# Fitting a nanobody to the helices of toxin HicA

A surface that mixes hydrocarbon with charge poses a problem: a binder has to cover the greasy side chains without leaving buried polar groups unpartnered. This site on toxin HicA, from Burkholderiales, is such a surface, with valine, leucine and isoleucine lying beside glutamate and lysine.

Target sequence: MANIVKVLAQMESSPGGVRFADLVSVCEHFFGAARQSGSSHAVFKTPWAGDPRVNIQNDKGKAKAYQVRQVLQAIAKLKGQGNEL

Starting nanobody: EVQLVESGGGLVQPGGSLRLSCAASGFDFDGSVMSWVRQAPGKGLEWVAVILNLVGITDYVDSVKGRFTISRDNAKKSLYLQMNSLRAEDTAVYYCARVSPGGDIYSVGAIDVRGQGTLVTVSS

Co-folded model of the target and the binder:
Amino acid sequence: MANIVKVLAQMESSPGGVRFADLVSVCEHFFGAARQSGSSHAVFKTPWAGDPRVNIQNDKGKAKAYQVRQVLQAIAKLKGQGNEL
Amino acid sequence: EVQLVESGGGLVQPGGSLRLSCAASGFDFDGSVMSWVRQAPGKGLEWVAVILNLVGITDYVDSVKGRFTISRDNAKKSLYLQMNSLRAEDTAVYYCARVSPGGDIYSVGAIDVRGQGTLVTVSS
Repeated sequence: MANIVKVLAQMESSPGGVRFADLVSVCEHFFGAARQSGSSHAVFKTPWAGDPRVNIQNDKGKAKAYQVRQVLQAIAKLKGQGNEL
Repeated sequence: EVQLVESGGGLVQPGGSLRLSCAASGFDFDGSVMSWVRQAPGKGLEWVAVILNLVGITDYVDSVKGRFTISRDNAKKSLYLQMNSLRAEDTAVYYCARVSPGGDIYSVGAIDVRGQGTLVTVSS
């Protein structure tokens, strides 16, 4: 099981090095079970319409750096909404 | 130049509280993972707390959980440590620190910048 805080720190400092499975764990922690998942991608629901979306792809075991940054933006937005709007 | 300047240390009785401050300059504070570490008399550095640069996600060494709170104010380029329910074993010099990008956030070895420290003494 991934240490969520450690994965978040890696996402901030080295997004290209984040493993897909670790990013899935972070997304599950913040957004719940994937709406759609498989070996090649996962899609998570957000409480808002539009961007940022939480769609992540498996790139040879790694997450894509730009999607890692999108997930960070989504987490920041989620925490900024407070009581889960 | 890169600087971290700690303040707020002092002498306090067990059960008391202190709030440490750290003023940062000369680097991208907003983009940095920040930490508090401490060194008790005769001992090595110990990691105390970390705060991430985005949403303020934090973590603490077990011995201070529930008593200490790390926080940051990016507009003021400042890092804080609120210390409550202080114990004699909290006596140490406390250092504000920047964590090297990609470094282990729980390791004192990943610190690439720290200040001169501020002394906290918890004694009857």

Every structure and outcome here comes from computation, and none from measurement. Numbering runs sequentially along each chain rather than following an antibody scheme. Each candidate adds mutations to the baseline, the best nanobody so far.

At the start, the binder's CDR2 loop hydrogen-bonds to target E12 and covers nonpolar residues nearby, while CDR3 reaches the target from N3 to S13.

## V55Y and D59W

Is the V55Y, D59W candidate going to bind worse? Yes, it is predicted to be far worse.

In the baseline's CDR2, V55 rests against target I75 and D59 grazes target V5. The candidate cannot be placed reliably on the target. Aromatic bulk may crowd the helices, though either mutation could be responsible.

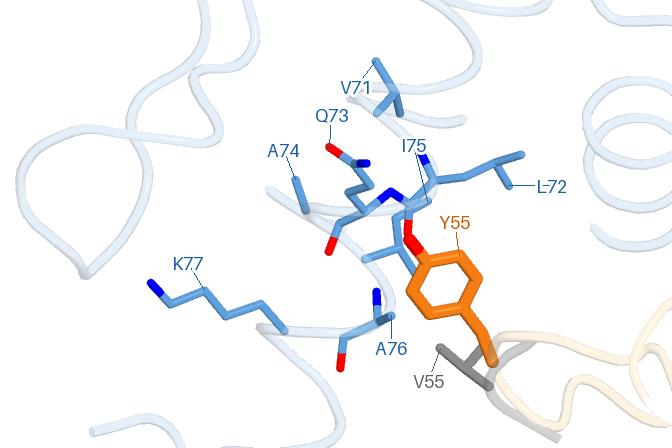
V55Y is overlaid on the baseline's pose, with the old side chain gray, the new one orange, and target residues including L72, I75 and A76 blue. Dashes in these pictures mark polar contacts in a single prediction; the discussion ignores those that don't recur across predictions.

## V55T and I57V

Would V55T with I57V make the binder better? Probably, yes: predicted binding improves, and both enter the baseline.

Threonine is shaped like valine but carries a hydroxyl. Binder T55 still meets target I75 and adds side-chain and backbone hydrogen bonds to target E12. The shorter V57 retains target V5, L8 and K79. Elsewhere, binder D59 settles against target V5, and binder G102 loses its backbone bond to target S13. The new hydrogen bonds plausibly help, but neither mutation is tested alone.

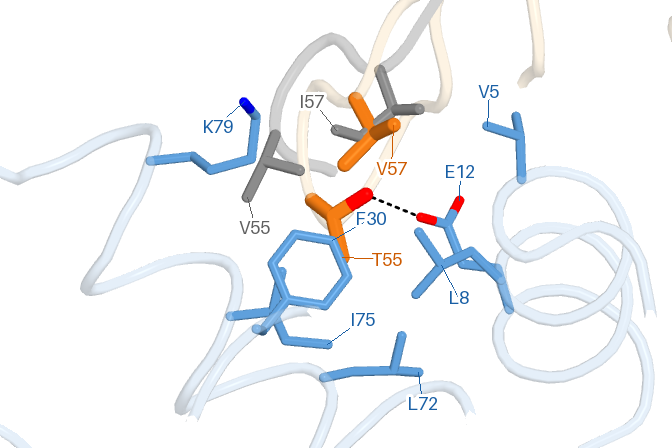
V55T and I57V appear with target V5, L8, E12, I75 and K79.

## N53H, T55E, D59L and I105M

What is the call on N53H, T55E, D59L and I105M: keep, cut, or indifferent? Cut; predicted binding worsens sharply.

The original residues supply bonds to target E12 and packing against target V5, A9 and I75. No dependable complex emerges after the swap. Binder E55 might repel target E12, although the other mutations cloud that inference.

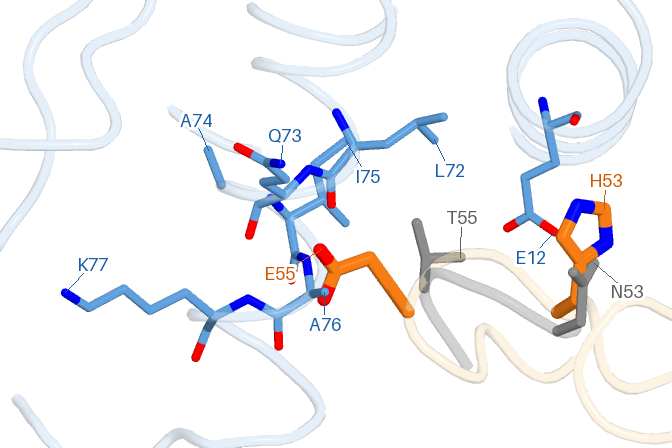
T55E and N53H are superimposed on the baseline's pose near target E12, L72 and I75.

## N53S, L54I, V57Y and P101A

With N53S, L54I, V57Y and P101A, does the binder become less sticky? Yes, less sticky in the prediction.

Binder S53 adds a hydrogen bond to target E12, and I54 reaches target L72. Binder Y57, however, lies against target L8 and F30 and gives up V5 and K79. Binder position 101 has no lasting contact either way. The packing lost by the large ring may outweigh the gains.

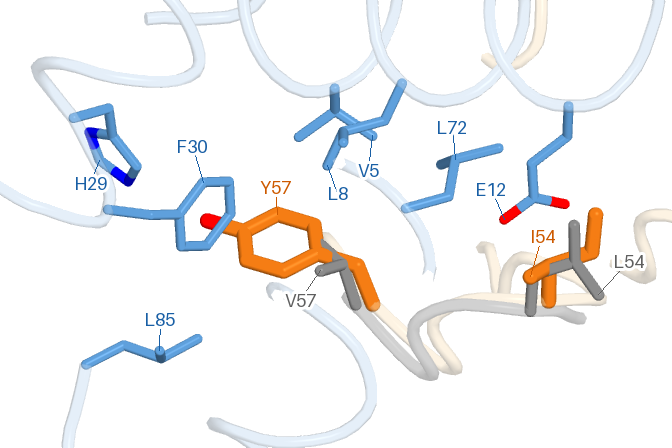
V57Y and L54I are shown with target V5, L8, E12, F30 and L72.

## L52P

True or false: L52P would cost the binder some binding. True; the predicted loss is large.

Binder L52 spans target L8, A9 and E12, and with proline there the binding position becomes uncertain. Proline has less reach and restricts the backbone, so it may both remove packing and distort CDR2.

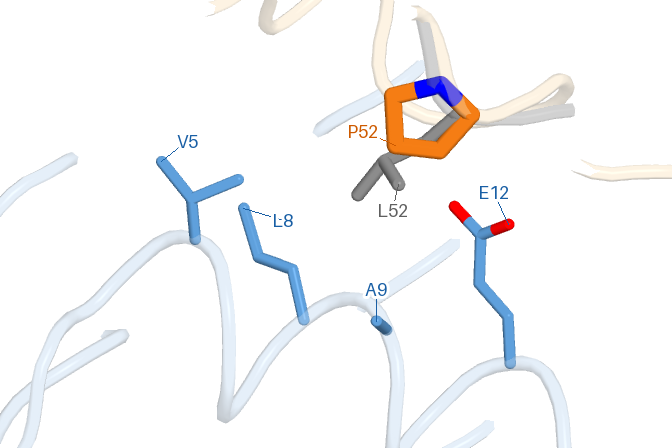
L52P is laid over the baseline's pose beside target L8, A9 and E12.

## L54G

Is the L54G candidate going to bind worse? Yes, its computed binding is weaker.

Binder G54 retains the backbone bond to target E12 but has no side chain to lean against it. Binder L52 picks up target V5, apparently too little to offset the lost packing or a floppier loop.

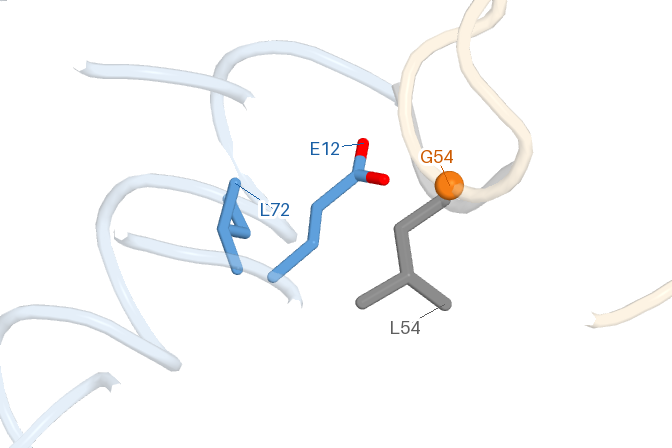
L54G is drawn with target E12 and L72.

## N53A

Would N53A make the binder better? Probably, yes; modelled binding improves, and A53 joins the baseline.

Both residues bond to target E12 through the backbone, so the contacts do not explain the gain. Alanine may spare the cost of stripping water from an amide that contributes little.

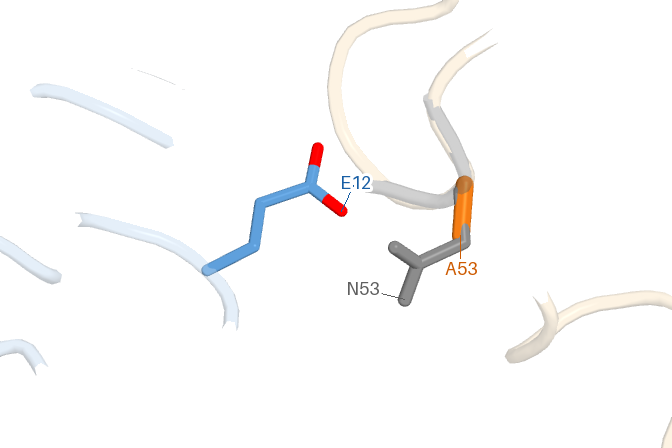
N53A appears beside target E12.

## G102R

Keep, cut, or indifferent on G102R? Indifferent; predicted binding is about flat, and the baseline retains glycine.

In CDR3, G102 skims target S13, and arginine only brushes target S13 and S14. At this edge of the site, its charge seems to find no partner.

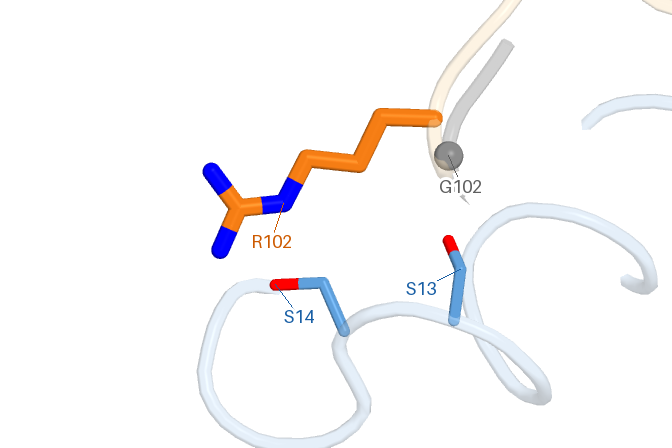
G102R is shown near target S13 and S14.

## A53N, L54I, V57E and G102R

Do A53N, L54I, V57E and G102R make the binder less sticky? Yes, it is expected to be much less sticky.

Binder E57 forms a salt bridge with target K79 but releases target V5. Binder D59 also loses V5, and Y106 stops packing against target K6. Binder I54 gains target L72, R102 meets target S14, and N53 keeps its backbone bond while undoing a helpful mutation. The new contacts apparently cannot repay these combined losses.

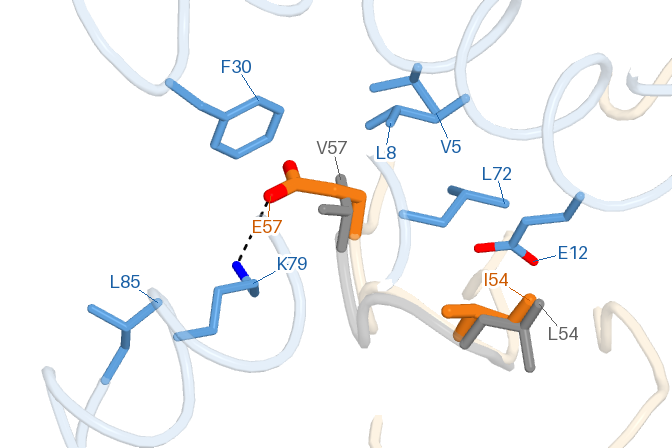
V57E and L54I appear with target V5, L8, E12, L72 and K79.

## P101A

True or false: P101A would cost some binding. False; predicted binding is about the same, and the baseline stands.

Neither residue at this CDR3 position holds a contact with HicA. Binder D104 gains a salt bridge to target K6 with no evident benefit, perhaps because water competes for both charges.

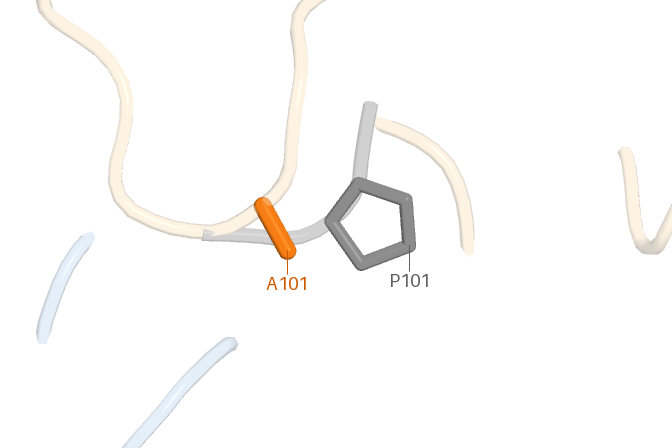
P101A is shown with no target residue close enough to draw.

## A53R, G56S, G102F and Y106F

Will the candidate with A53R, G56S, G102F and Y106F bind worse? Yes, far worse by prediction.

Lacking tyrosine's hydroxyl, binder F106 loses the hydrogen bond to target N3, and it shifts from target K6 to V5. Binder V57 lets go of V5. Binder R53 adds contacts with target E12, S56 still only grazes target K79, and F102 finds no steady partner. Disruption around target N3 to K6 is a possible cause, though no mutation is isolated.

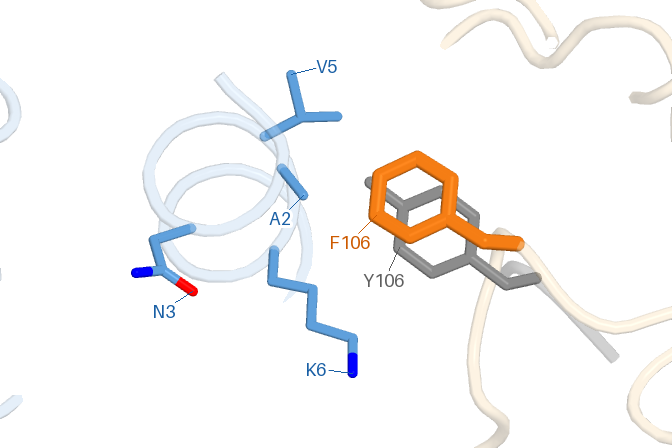
Y106F is drawn with target A2, N3, V5 and K6.

## S32Y, L54I, G102R and G109S

Would S32Y, L54I, G102R and G109S improve the binder? Probably, yes; computed binding strengthens, and all four carry forward.

Binder I54 preserves leucine's contacts with target E12, and its differently branched chain also meets target L72. Binder R102 remains marginal, while Y32 in CDR1 and S109 in CDR3 make no lasting contact. The added nonpolar packing is a tempting explanation, but L54I also occurs in two losing candidates and is never tested alone.

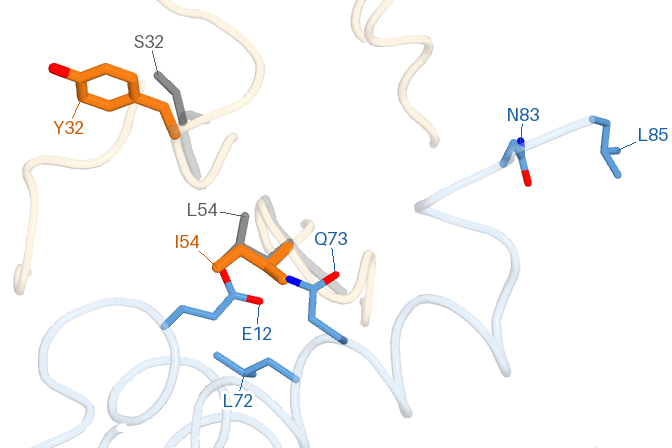
L54I and S32Y are shown with target E12, L72 and Q73.

## L52N, I54T, D59F and I105T

What is the call on L52N, I54T, D59F and I105T? Cut; expected binding falls steeply.

No convincing bound arrangement remains. Three hydrocarbon side chains that covered target V5, L8, A9 and L72 turn polar, which probably suits that surface poorly. Binder F59 may also crowd target V5.

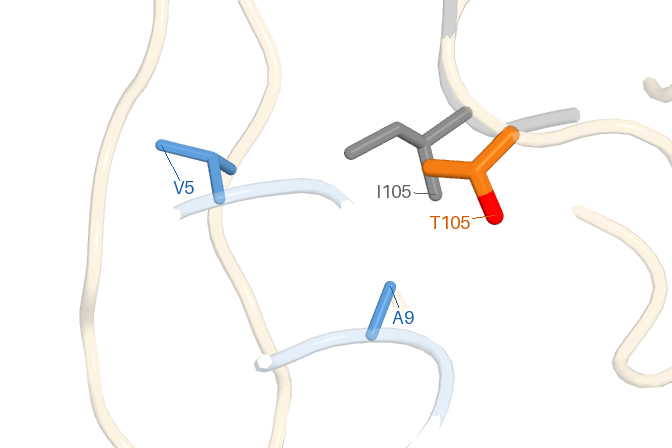
I105T is overlaid on the baseline's pose beside target V5 and A9.

## D59Y and R102Y

With D59Y and R102Y, does the binder become less sticky? Yes, far less sticky as modelled.

Binder D59 sits against target V5, whereas R102 hardly reaches target S13 and S14. The candidate has no trustworthy placement to compare. Suspicion falls on binder position 59, since every candidate enlarging it fares badly, but each carries other mutations too.

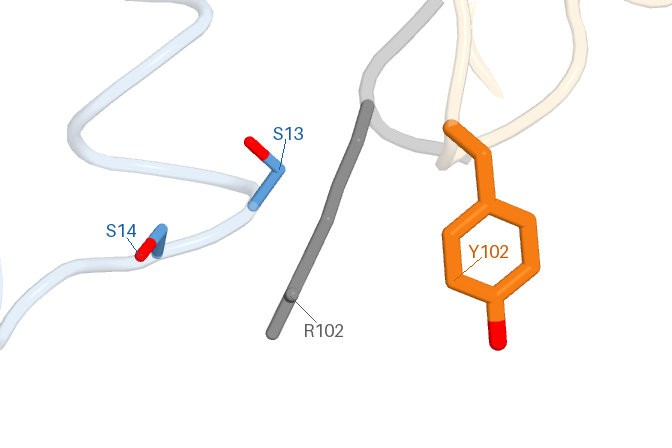
R102Y is superimposed on the baseline's pose near target S13 and S14.

## D104W

True or false: D104W would weaken binding. True, and the predicted drop is large.

Binder D104 only brushes target K6, while tryptophan presses against it, so closer contact is no guarantee of improvement. Removing a negative charge near lysine, or forcing a bulky ring into CDR3, may explain the loss.

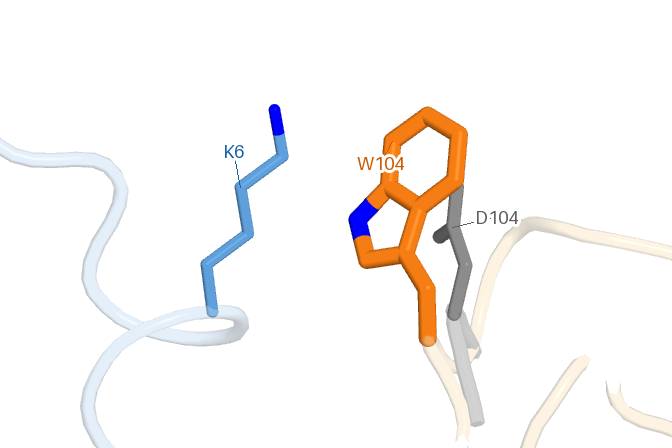
D104W appears beside target K6.

## I54L, T55V, V57Y and R102S

Is the I54L, T55V, V57Y, R102S candidate going to bind worse? Yes, the prediction is far worse.

Its position on HicA is unresolved. The mutations remove the hydroxyl that bonds to target E12, replace an isoleucine touching target L72, and put a ring where valine fits among target V5, L8, F30 and K79. These CDR2 changes probably matter more than the peripheral R102S.

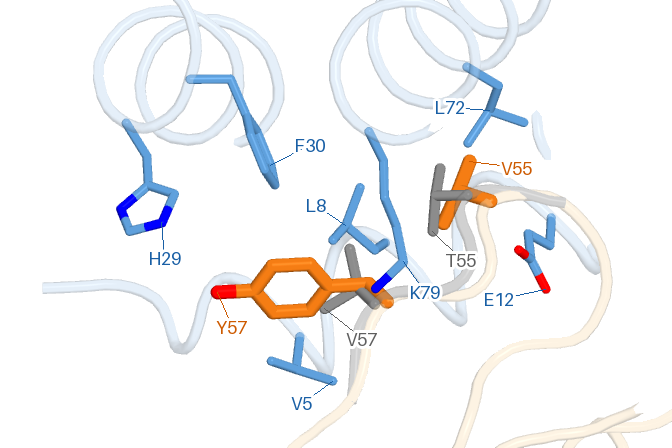
T55V and V57Y are laid over the baseline's pose with target V5, L8, E12, F30 and K79.

## T55N

Would T55N make the binder better? Probably not; predicted binding looks far worse.

Binder T55 hydrogen-bonds to target E12 while nestling against target L72 and I75. Asparagine yields no reliable complex. It is polar too, but lacks threonine's methyl group and compact branching, which suggests that shape matters alongside hydrogen bonding.

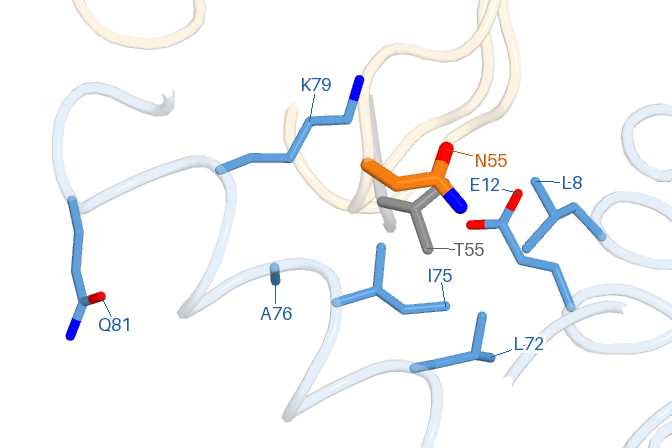
T55N is overlaid on the baseline's pose near target E12, L72 and I75.

## What HicA wants from a binder

The best design carries S32Y, N53A, L54I, V55T, I57V, G102R and G109S. It is predicted to bind far better than the start, with moderate confidence in its interface.

Final sequence: EVQLVESGGGLVQPGGSLRLSCAASGFDFDGYVMSWVRQAPGKGLEWVAVILAITGVTDYVDSVKGRFTISRDNAKKSLYLQMNSLRAEDTAVYYCARVSPRGDIYSVSAIDVRGQGTLVTVSS

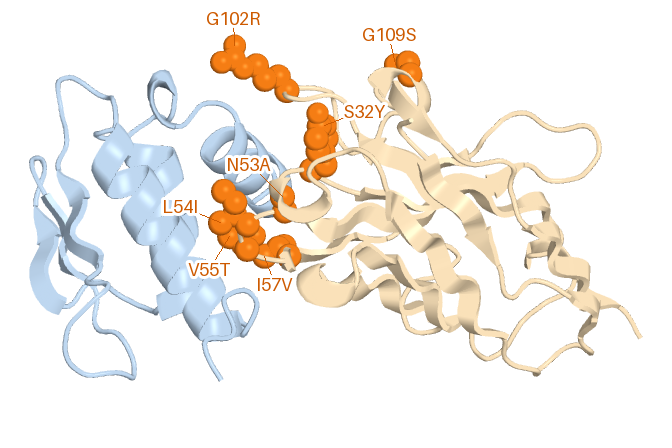
The final complex shows the target in pale blue and the binder in pale orange, with side chains that differ from the start as orange spheres.

The predictions favor a CDR2 whose backbone at positions 53 to 55 bonds to target E12 while its side chains cover the neighboring hydrocarbon. That means leucine at 52, a small alanine at 53, a branched nonpolar residue at 54, threonine at 55 for both bonding and packing, and a compact aliphatic residue at 57. Binder D59 and I105 cover target V5, and Y106 supplies a hydrogen bond to target N3 and packing against K6.

The predictions disfavor proline at binder position 52, glycine at 54, asparagine at 55 and tryptophan at 104. With less certainty, since the mutations come in groups, they also argue against bulk or charge at 55 and 57, larger residues at 59, and losing the hydroxyl at 106.